Mutating a nanobody against a HEAT repeat protein

The surface this nanobody covers takes in the target's N-terminal loop, a group of strands with their neighboring loops, and helices near the C-terminus. The target is a HEAT repeat domain-containing protein from Actinomycetes, possibly just one domain of it. All structures and binding effects here come from a prediction model, not from laboratory tests.

Target sequence: MPDYFASRKLLLELQSHESEVAVVADKLGWGLLGVLQENPAGLDPYEVIWGKSAALTLHYREDFLTKSPCAFVTGADERQVHTAARLVEARLKPATLDDLLEAADALRHIPADFALAVLRLGLGSPESFDERFATRIAEAAEHPQEEMRKAAAWATSYMIWTQFIQLLDQLAEHDPSDDVRRVARNILNAYLADSAS

Starting nanobody: QVQLQESGGGLVQPGGSLRLSCAASGLSRRPIFSSWYRQAPGKERELVATTYPGTAGTQYADSVKGRFTISRDNAKNTVSLQMNSLKPEDTAVYYCNLHGYSLNFIRNYWGQGTQVTVSS

Here is the predicted structure of the unmutated complex.
């Protein structure tokens, strides 16, 4: 069956996040298709969708875990997705991949800020496996504080890189924290369910 | 594991009606949008209808407007396509498509397809 492609999530750093994405949609000639209201019970984020059809859409999402506004493109044609995503990125001027890596590095010694930076590495990670991102997430997964290891586990939930299966298995089976084990197990189960399809 | 199962296809005479259903199982979160596609022999798969959440918006291919109606039952995780005034040109395999979350990433799911044949 044909695949559906998604660009990386562009983390928006400026004010008026949703309205700026709406302006980009308008410039592309893409109308509003739908609005998903936040649903905390299901961990469902607020999301707005523009496009001419389901075949190529621009999304604005307020990520539930990080509260970070982001934008991304999905569609049935990989080339169209990448082309549109580059246009969107050029207009929105989001956090770059280097910005996300540098923020994690700069905040390494400030636990609450570092946890958020690690989650944002997950959220804003590139589509394909990137060792720079994986190394920092793996480092956080070995942190002495459980909140950091839990953030590292959650960071792997934003993409499925099979390289994280061993890390998730280690956390799920051996981490001293019940919370970290539970989170890692849930994410690992979702990884394995996805790969079985 | 998310699975989509289409039903309701079959052989029908021109001018007749069919109702397709797509039941989703294994969903952990609500879907973002759902669509029906069709593919006739020797042709590219084409988008037929989409339902978007929240505003209950729908879209249709020009070739089916006024004849087909997509609907969603969120309580049953079911998407349906009511097809009226069927024509031989509607003959195709119809596929259910669901765009939804797996944890915090978006996944696209497809059914196996159900055959619709419009012929005398």
């Amino acid at each position: 069956m044909p695949d559906y492609f998604a660009s990386r999530k562009l983390l928006l750093e400026l004010q008026s996040h949703e309205s700026e994405v709406a302006v980009v949609a308008d410039k592309l000639g893409w109308g509003l298709l739908g609005v998903l209201q936040e649903n905390p019970a299901g961990l469902d984020p607020y999301e707005v969708i523009w496009g001419k059809s389901a075949a190529l859409t621009l999304h604005y999402r307020e990520d539930f875990l990080t509260k970070s506004p982001c934008a991304f493109v999905t569609g049935a044609d990989e080339r169209q997705v990448h082309t549109a995503a580059r246009l969107v990125e050029a207009r929105l001027k989001p956090a770059t991949l280097d910005d996300l890596l540098e923020a994690a590095d700069a905040l390494r010694h400030i636990p609450a800020d570092f946890a958020l930076a690690v989650l944002r590495l997950g959220l804003g990670s590139p589509e394909s496996f990137d060792e720079r991102f994986a190394t920092r997430i793996a480092e956080a997964a070995e942190h002495p504080q459980e909140e950091m290891r839990k953030a590292a586990a959650w960071a792997t939930s934003y993409m499925i890189w099979t390289q994280f299966i061993q890390l998730l298995d280690q956390l799920a089976e051996h981490d001293p924290s019940d919370d970290v084990r539970r989170v890692a197990r849930n994410i690992l189960n979702a990884y394995l369910a996805d790969s079985a399809s | 594991q998310v699975q989509l199962q289409e039903s309701g296809g079959g052989l029908v005479q021109p001018g007749g009606s069919l109702r397709l259903s797509c039941a989703a199982s294994g969903l952990s979160r609500r879907p973002i949008f759902s669509s029906w596609y069709r593919q006739a022999p020797g042709k590219e798969r084409e988008l037929v209808a989409t339902t978007y959440p929240g505003t209950a918006g729908t879209q249709y291919a020009d070739s089916v407007k006024g004849r087909f109606t997509i609907s969603r039952d969120n309580a049953k995780n079911t998407v349906s396509l009511q097809m009226n005034s069927l024509k031989p040109e509607d003959t195709a395999v119809y596929y259910c498509n669901l765009h939804g979350y797996s944890l915090n990433f978006i996944r696209n799911y497809w059914g196996q397809g159900t055959q619709v044949t419009v012929s005398s």

Numbering runs sequentially along each chain rather than following an antibody scheme. Mutations are always in the binder, and each variant is made from and compared with the working design, the best so far.

Problem: What is isoleucine 106 to arginine, in CDR3, likely to do to binding?

Solution: Likely diminish it. Isoleucine packs against target Phe72, whereas arginine lies along Tyr4, Ala6 and Thr74 and hydrogen-bonds to the Tyr4 backbone. Binder Tyr101 loses its hydrogen bond to target Glu47, so the long, charged side chain may unsettle the loop. The starting design stays.

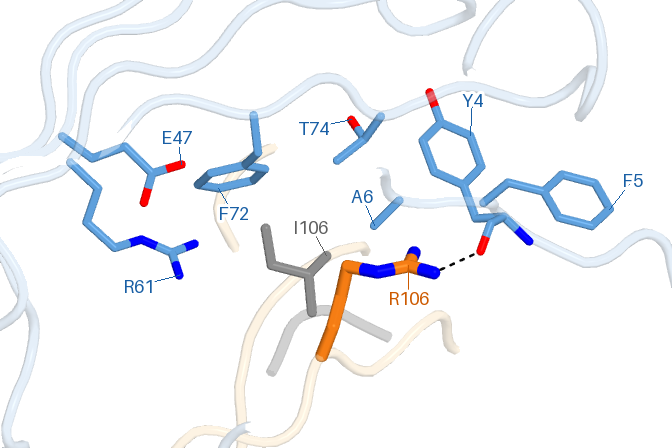
Isoleucine 106 to arginine near target Tyr4, Phe72 and Thr74, with the old side chain gray, the new one orange and target residues blue. The close-ups each come from a single predicted structure, whose polar contacts are dashed; the text counts only contacts that most of the models share.

Problem: Would a variant with phenylalanine 105 to tryptophan and asparagine 108 to serine, both in CDR3, be preferred over the working design?

Solution: Yes, it is predicted to bind better. Tryptophan keeps phenylalanine's contacts with target Tyr158, Met159 and Ile160, reaches Ala6, and hydrogen-bonds to the Tyr158 backbone. Serine only grazes target Tyr4, where asparagine packed. The larger ring may fill this patch better, but neither mutation is tested alone. Both enter the working design.

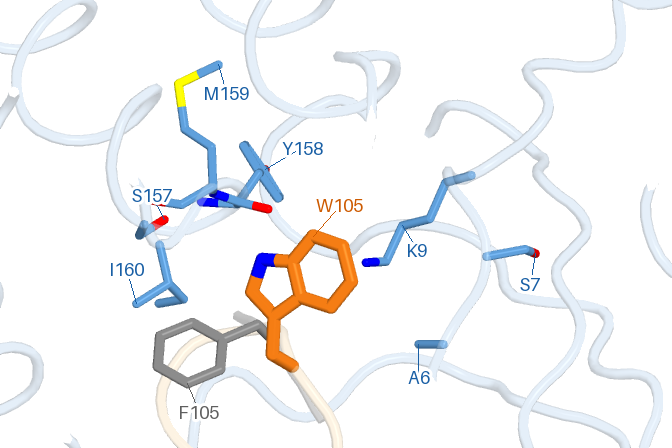
Phenylalanine 105 to tryptophan beside target Ala6, Tyr158, Met159 and Ile160.

Problem: What do arginine 30 to tyrosine, tyrosine 52 to valine and histidine 99 to methionine, one in each CDR, do to affinity?

Solution: They reduce predicted affinity sharply. Binder Arg30 forms a salt bridge with target Asp44 and a hydrogen bond to the Gln37 backbone, while tyrosine finds no lasting contact. Val52 still touches target Leu33 but gives up the packing and hydrogen bond at Ala54. Met99, like histidine, rests on target Tyr4. The lost polar contacts are plausible causes, and all three mutations are dropped.

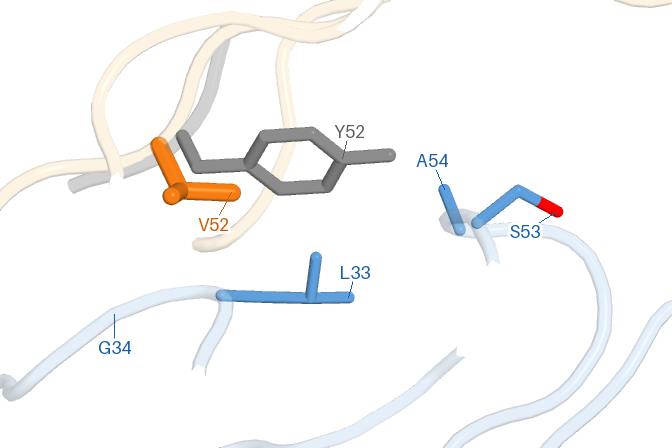
Tyrosine 52 to valine near target Leu33, Gly34 and Ala54.

Problem: Is binding better after glycine 54 to leucine in CDR2 and tyrosine 101 to phenylalanine in CDR3, or not?

Solution: It is predicted to be far worse, with no reliable placement of the binder. Phenylalanine lacks the hydroxyl with which binder Tyr101 hydrogen-bonds to target Glu47 and Arg61. Leucine adds bulk where glycine just brushes target Val35. Either could be responsible, and neither is kept.

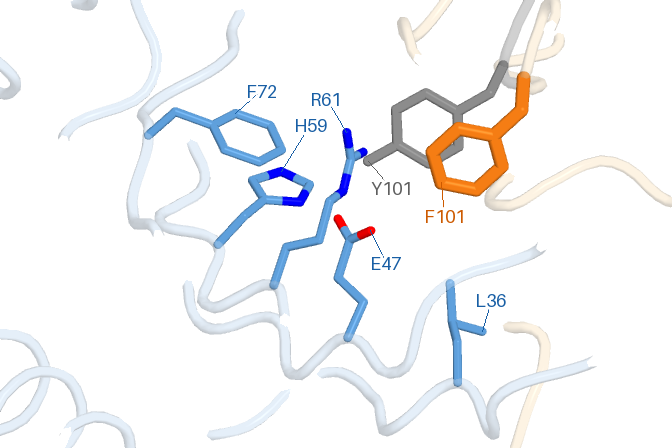
Tyrosine 101 to phenylalanine near target Glu47 and Arg61.

Problem: What are phenylalanine 33 to tryptophan in CDR1, leucine 103 to methionine in CDR3 and isoleucine 106 to leucine likely to do to binding?

Solution: Likely weaken it. Binder Trp33 trades target Thr57 for His59, Met103 trades Tyr191 for Trp154, and Leu106 keeps Tyr4 and Thr74. Binder Pro53 loses its backbone hydrogen bond to target Val35. These side chains remain hydrophobic, so shape may matter, but the contacts single out no culprit. The working design stands.

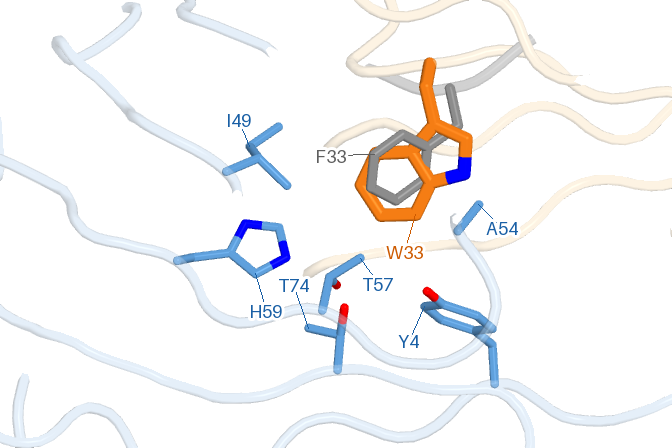
Phenylalanine 33 to tryptophan among target Tyr4, Ile49, Thr57 and His59.

Problem: Would the leucine 103 to phenylalanine variant engage the target better than the working design?

Solution: No, the two are predicted to bind about equally. Both side chains touch target Ser157, Ile187 and Ala190, and the ring exchanges Tyr191 for Trp154 and Asn186. This helical patch seems to accept extra bulk without rewarding it. Leucine stays.

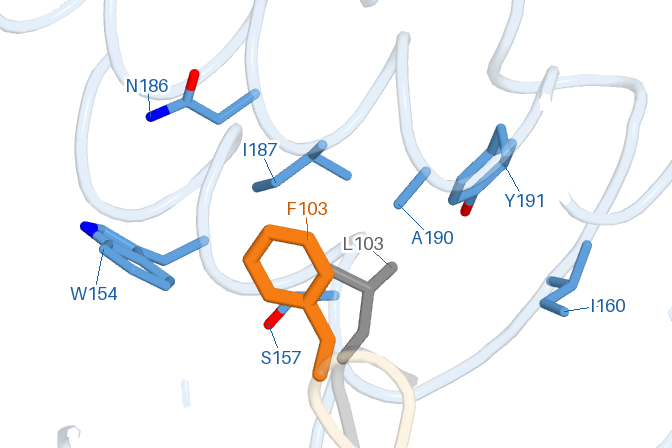
Leucine 103 to phenylalanine near target Trp154, Ile187 and Ala190.

Problem: What does tyrosine 101 to glutamine do to affinity?

Solution: It lowers predicted affinity. Glutamine still hydrogen-bonds to target Arg61 but loses the bond to Glu47 and the packing against both. Together with the earlier phenylalanine variant, this suggests that the site favors a ring and a hydroxyl together. Tyrosine is retained.

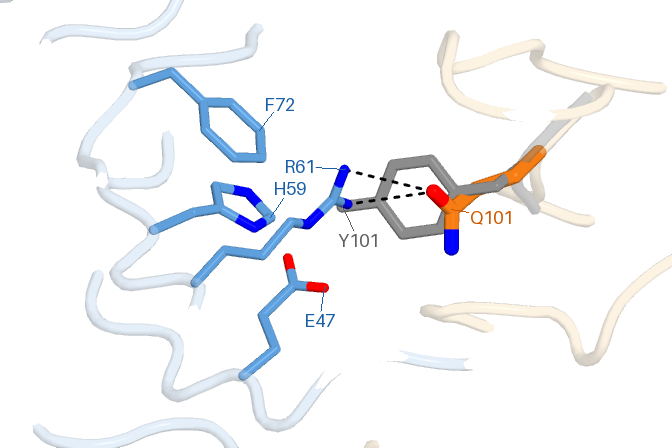
Tyrosine 101 to glutamine beside target Glu47 and Arg61.

Problem: Is binding better after arginine 29 to serine and proline 31 to glycine in CDR1, plus arginine 107 to proline in CDR3?

Solution: No, it is predicted to be much worse, and the binder's position becomes uncertain. Binder Arg29 and Arg107 form salt bridges with target Asp44 and Asp194 respectively, which neither replacement can make. Binder Pro31 has no steady contact, but exchanging prolines also alters loop flexibility. The causes cannot be separated, and all three mutations are discarded.

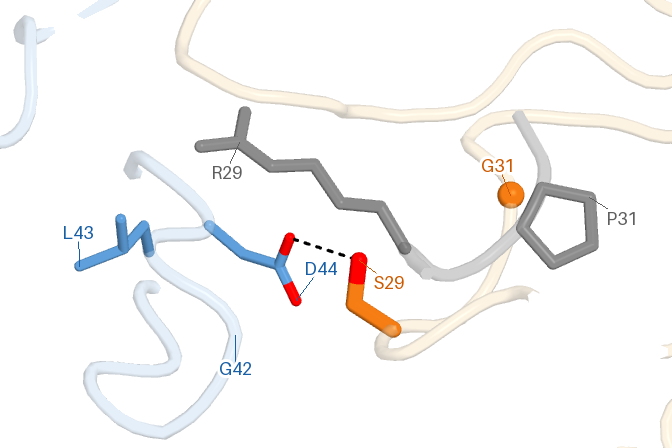
Arginine 29 to serine and proline 31 to glycine near target Leu43 and Asp44.

Problem: What are proline 53 to valine in CDR2 and tryptophan 105 to phenylalanine likely to do to binding?

Solution: Likely diminish it. Valine keeps target Leu36 but loses the Gly34 contact and the backbone hydrogen bond to Val35. Phenylalanine picks up target Ser157 and Tyr191 but loses Ala6 and the bond to the Tyr158 backbone. Either lost bond may contribute, and the working design is unchanged.

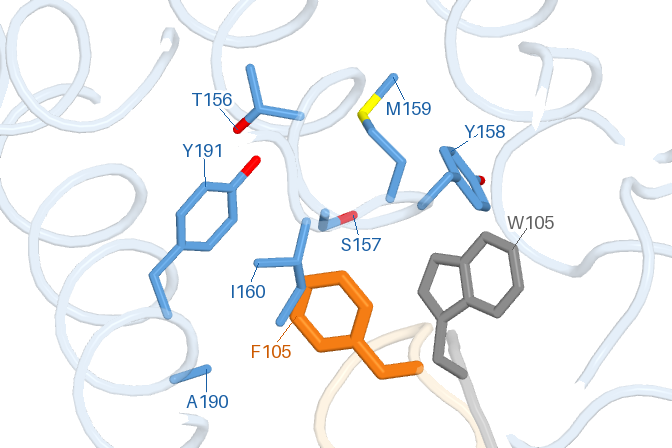
Tryptophan 105 to phenylalanine near target Tyr158, Met159 and Ile160.

Problem: Would a variant with phenylalanine 33 to arginine, isoleucine 106 to proline and, also in CDR3, tyrosine 109 to glutamate be preferred?

Solution: No, the working design is predicted to bind far better, and the variant yields no trustworthy complex. Binder Phe33 sits among target Tyr4, Ile49, Ala54 and Thr57, a largely nonpolar setting that probably suits a charge poorly. Proline may distort CDR3 where Ile106 meets target Tyr4 and Thr74, while binder Tyr109 has no steady contact to lose. None is carried forward.

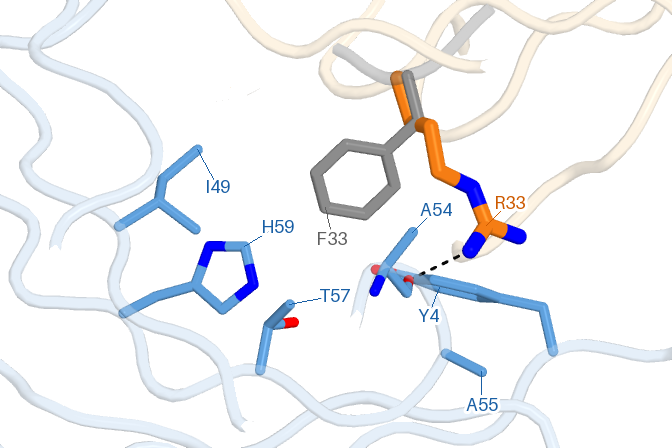
Phenylalanine 33 to arginine among target Tyr4, Ile49, Ala54 and Thr57.

Problem: What does histidine 99 to isoleucine do to affinity?

Solution: It raises predicted affinity. Both side chains pack against target Tyr4, but nonpolar, branched isoleucine may fit the ring better. Nearby, binder Trp105 gains target Ser157, and Ile106 shifts from Thr74 to Ala6. Isoleucine joins the working design.

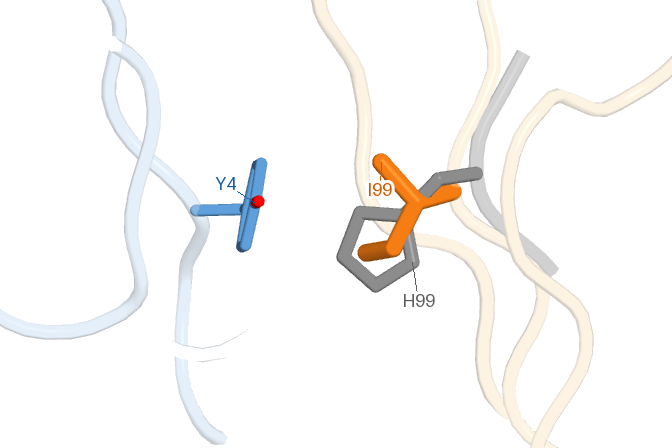
Histidine 99 to isoleucine beside target Tyr4.

Problem: Is binding better after serine 102 to arginine in CDR3, or not?

Solution: Not better; it is predicted to be about the same. Serine has no steady contact, and arginine adds a salt bridge to target Asp194. That aspartate already pairs with binder Arg107, so a second partner may add little. Serine stays.

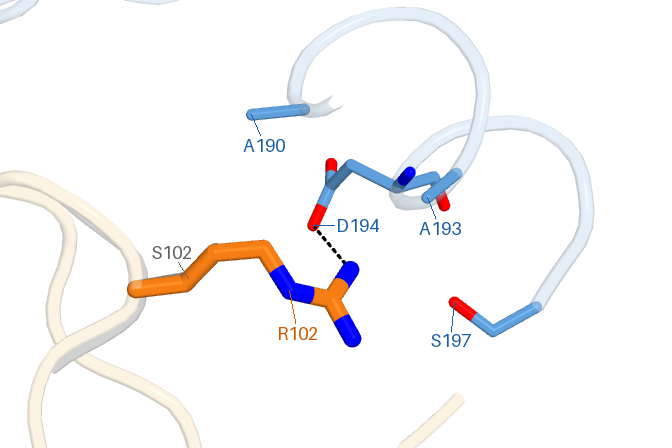
Serine 102 to arginine near target Asp194.

Problem: What is glycine 54 to asparagine likely to do to binding?

Solution: Likely very little. Asparagine packs against target Val35 and hydrogen-bonds to its backbone, where glycine hardly reaches. Losing bonds to water may offset the gain. The mutation is not adopted.

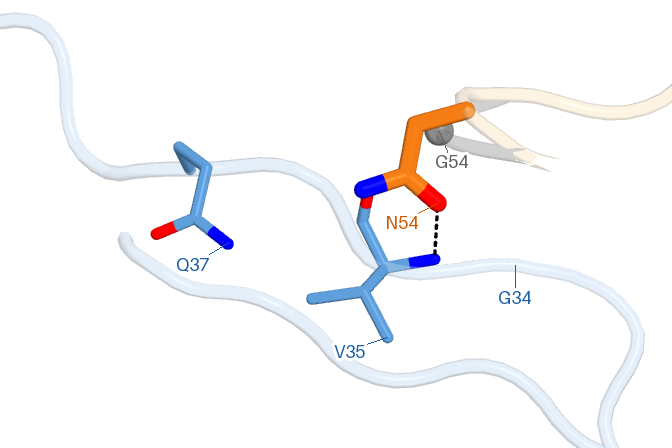
Glycine 54 to asparagine beside target Val35.

Problem: Would a variant with proline 31 to isoleucine and isoleucine 32 to leucine in CDR1, plus glycine 54 to asparagine, be preferred?

Solution: Yes, it is expected to bind better. Binder position 32 moves from target Leu36 to Ile49, while position 31 still has no steady contact. Asn54 now hydrogen-bonds to the backbone of target Leu32 and Leu33. The gain comes despite binder Arg30 losing its salt bridge to target Asp44, and Arg29 and Tyr101 losing hydrogen bonds to Leu43 and Arg61 respectively. Since asparagine alone changes little, the CDR1 mutations appear necessary, perhaps by reseating the loops. All three enter the working design.

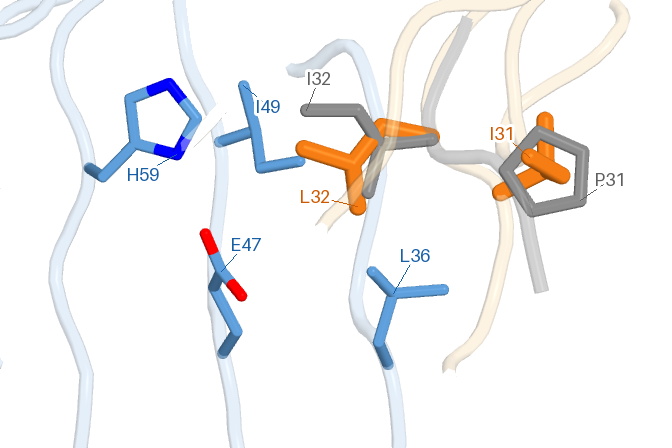
Isoleucine 32 to leucine and proline 31 to isoleucine near target Leu36 and Ile49.

Problem: What do proline 53 to glycine and isoleucine 99 to arginine do to affinity?

Solution: They greatly reduce predicted affinity. Glycine gives up most of proline's packing on target Gly34 and Leu36. Arginine keeps target Tyr4 and adds hydrogen bonds to Thr74 and the Ala54 backbone, but binder Phe33 loses Tyr4 and binder Leu32 loses Ile49. A looser CDR2 or a crowded charge could explain the drop. Neither mutation is kept.

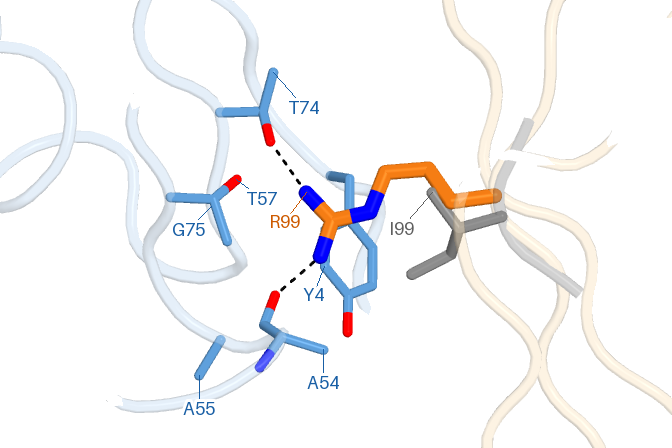
Isoleucine 99 to arginine near target Tyr4, Ala54 and Thr74.

The best design overall carries Ile31, Leu32, Asn54, Ile99, Trp105 and Ser108. It is predicted to bind far better than the start, with a confidently modelled interface.

Final nanobody: QVQLQESGGGLVQPGGSLRLSCAASGLSRRILFSSWYRQAPGKERELVATTYPNTAGTQYADSVKGRFTISRDNAKNTVSLQMNSLKPEDTAVYYCNLIGYSLNWIRSYWGQGTQVTVSS

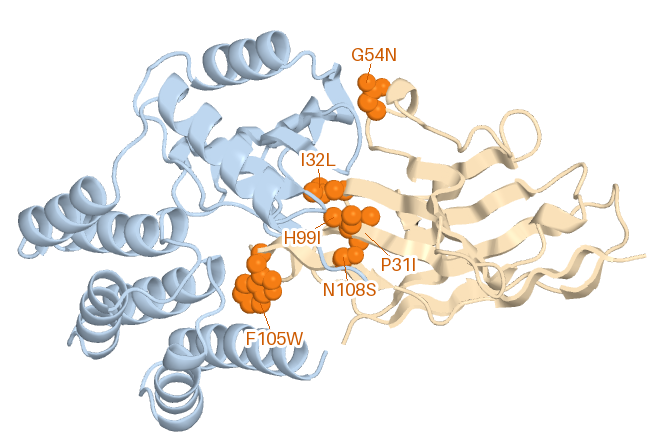
The final complex, with the target pale blue, the binder pale orange and side chains that differ from the start as orange spheres.

The predictions favor nonpolar side chains around target Tyr4 and Ile49, supplied by binder Leu32, Phe33, Ile99 and Ile106. They favor tyrosine at 101 against target Glu47 and Arg61 and, on the helical side, leucine or phenylalanine at 103 beside tryptophan at 105. Binder Tyr52, Pro53 and Asn54 provide packing and hydrogen bonds to the target backbone, while Arg30 and Arg107 pair with target Glu47 and Asp194 in the final model. Support for many of these choices comes only from combined mutations.

The predictions argue against arginine at 106 and glutamine at 101. Less directly, they discourage charge at 33 or 99, replacing Pro53, new prolines in CDR3 and removing the interface arginines. An added salt bridge or hydrogen bond is not, by itself, enough to improve predicted binding.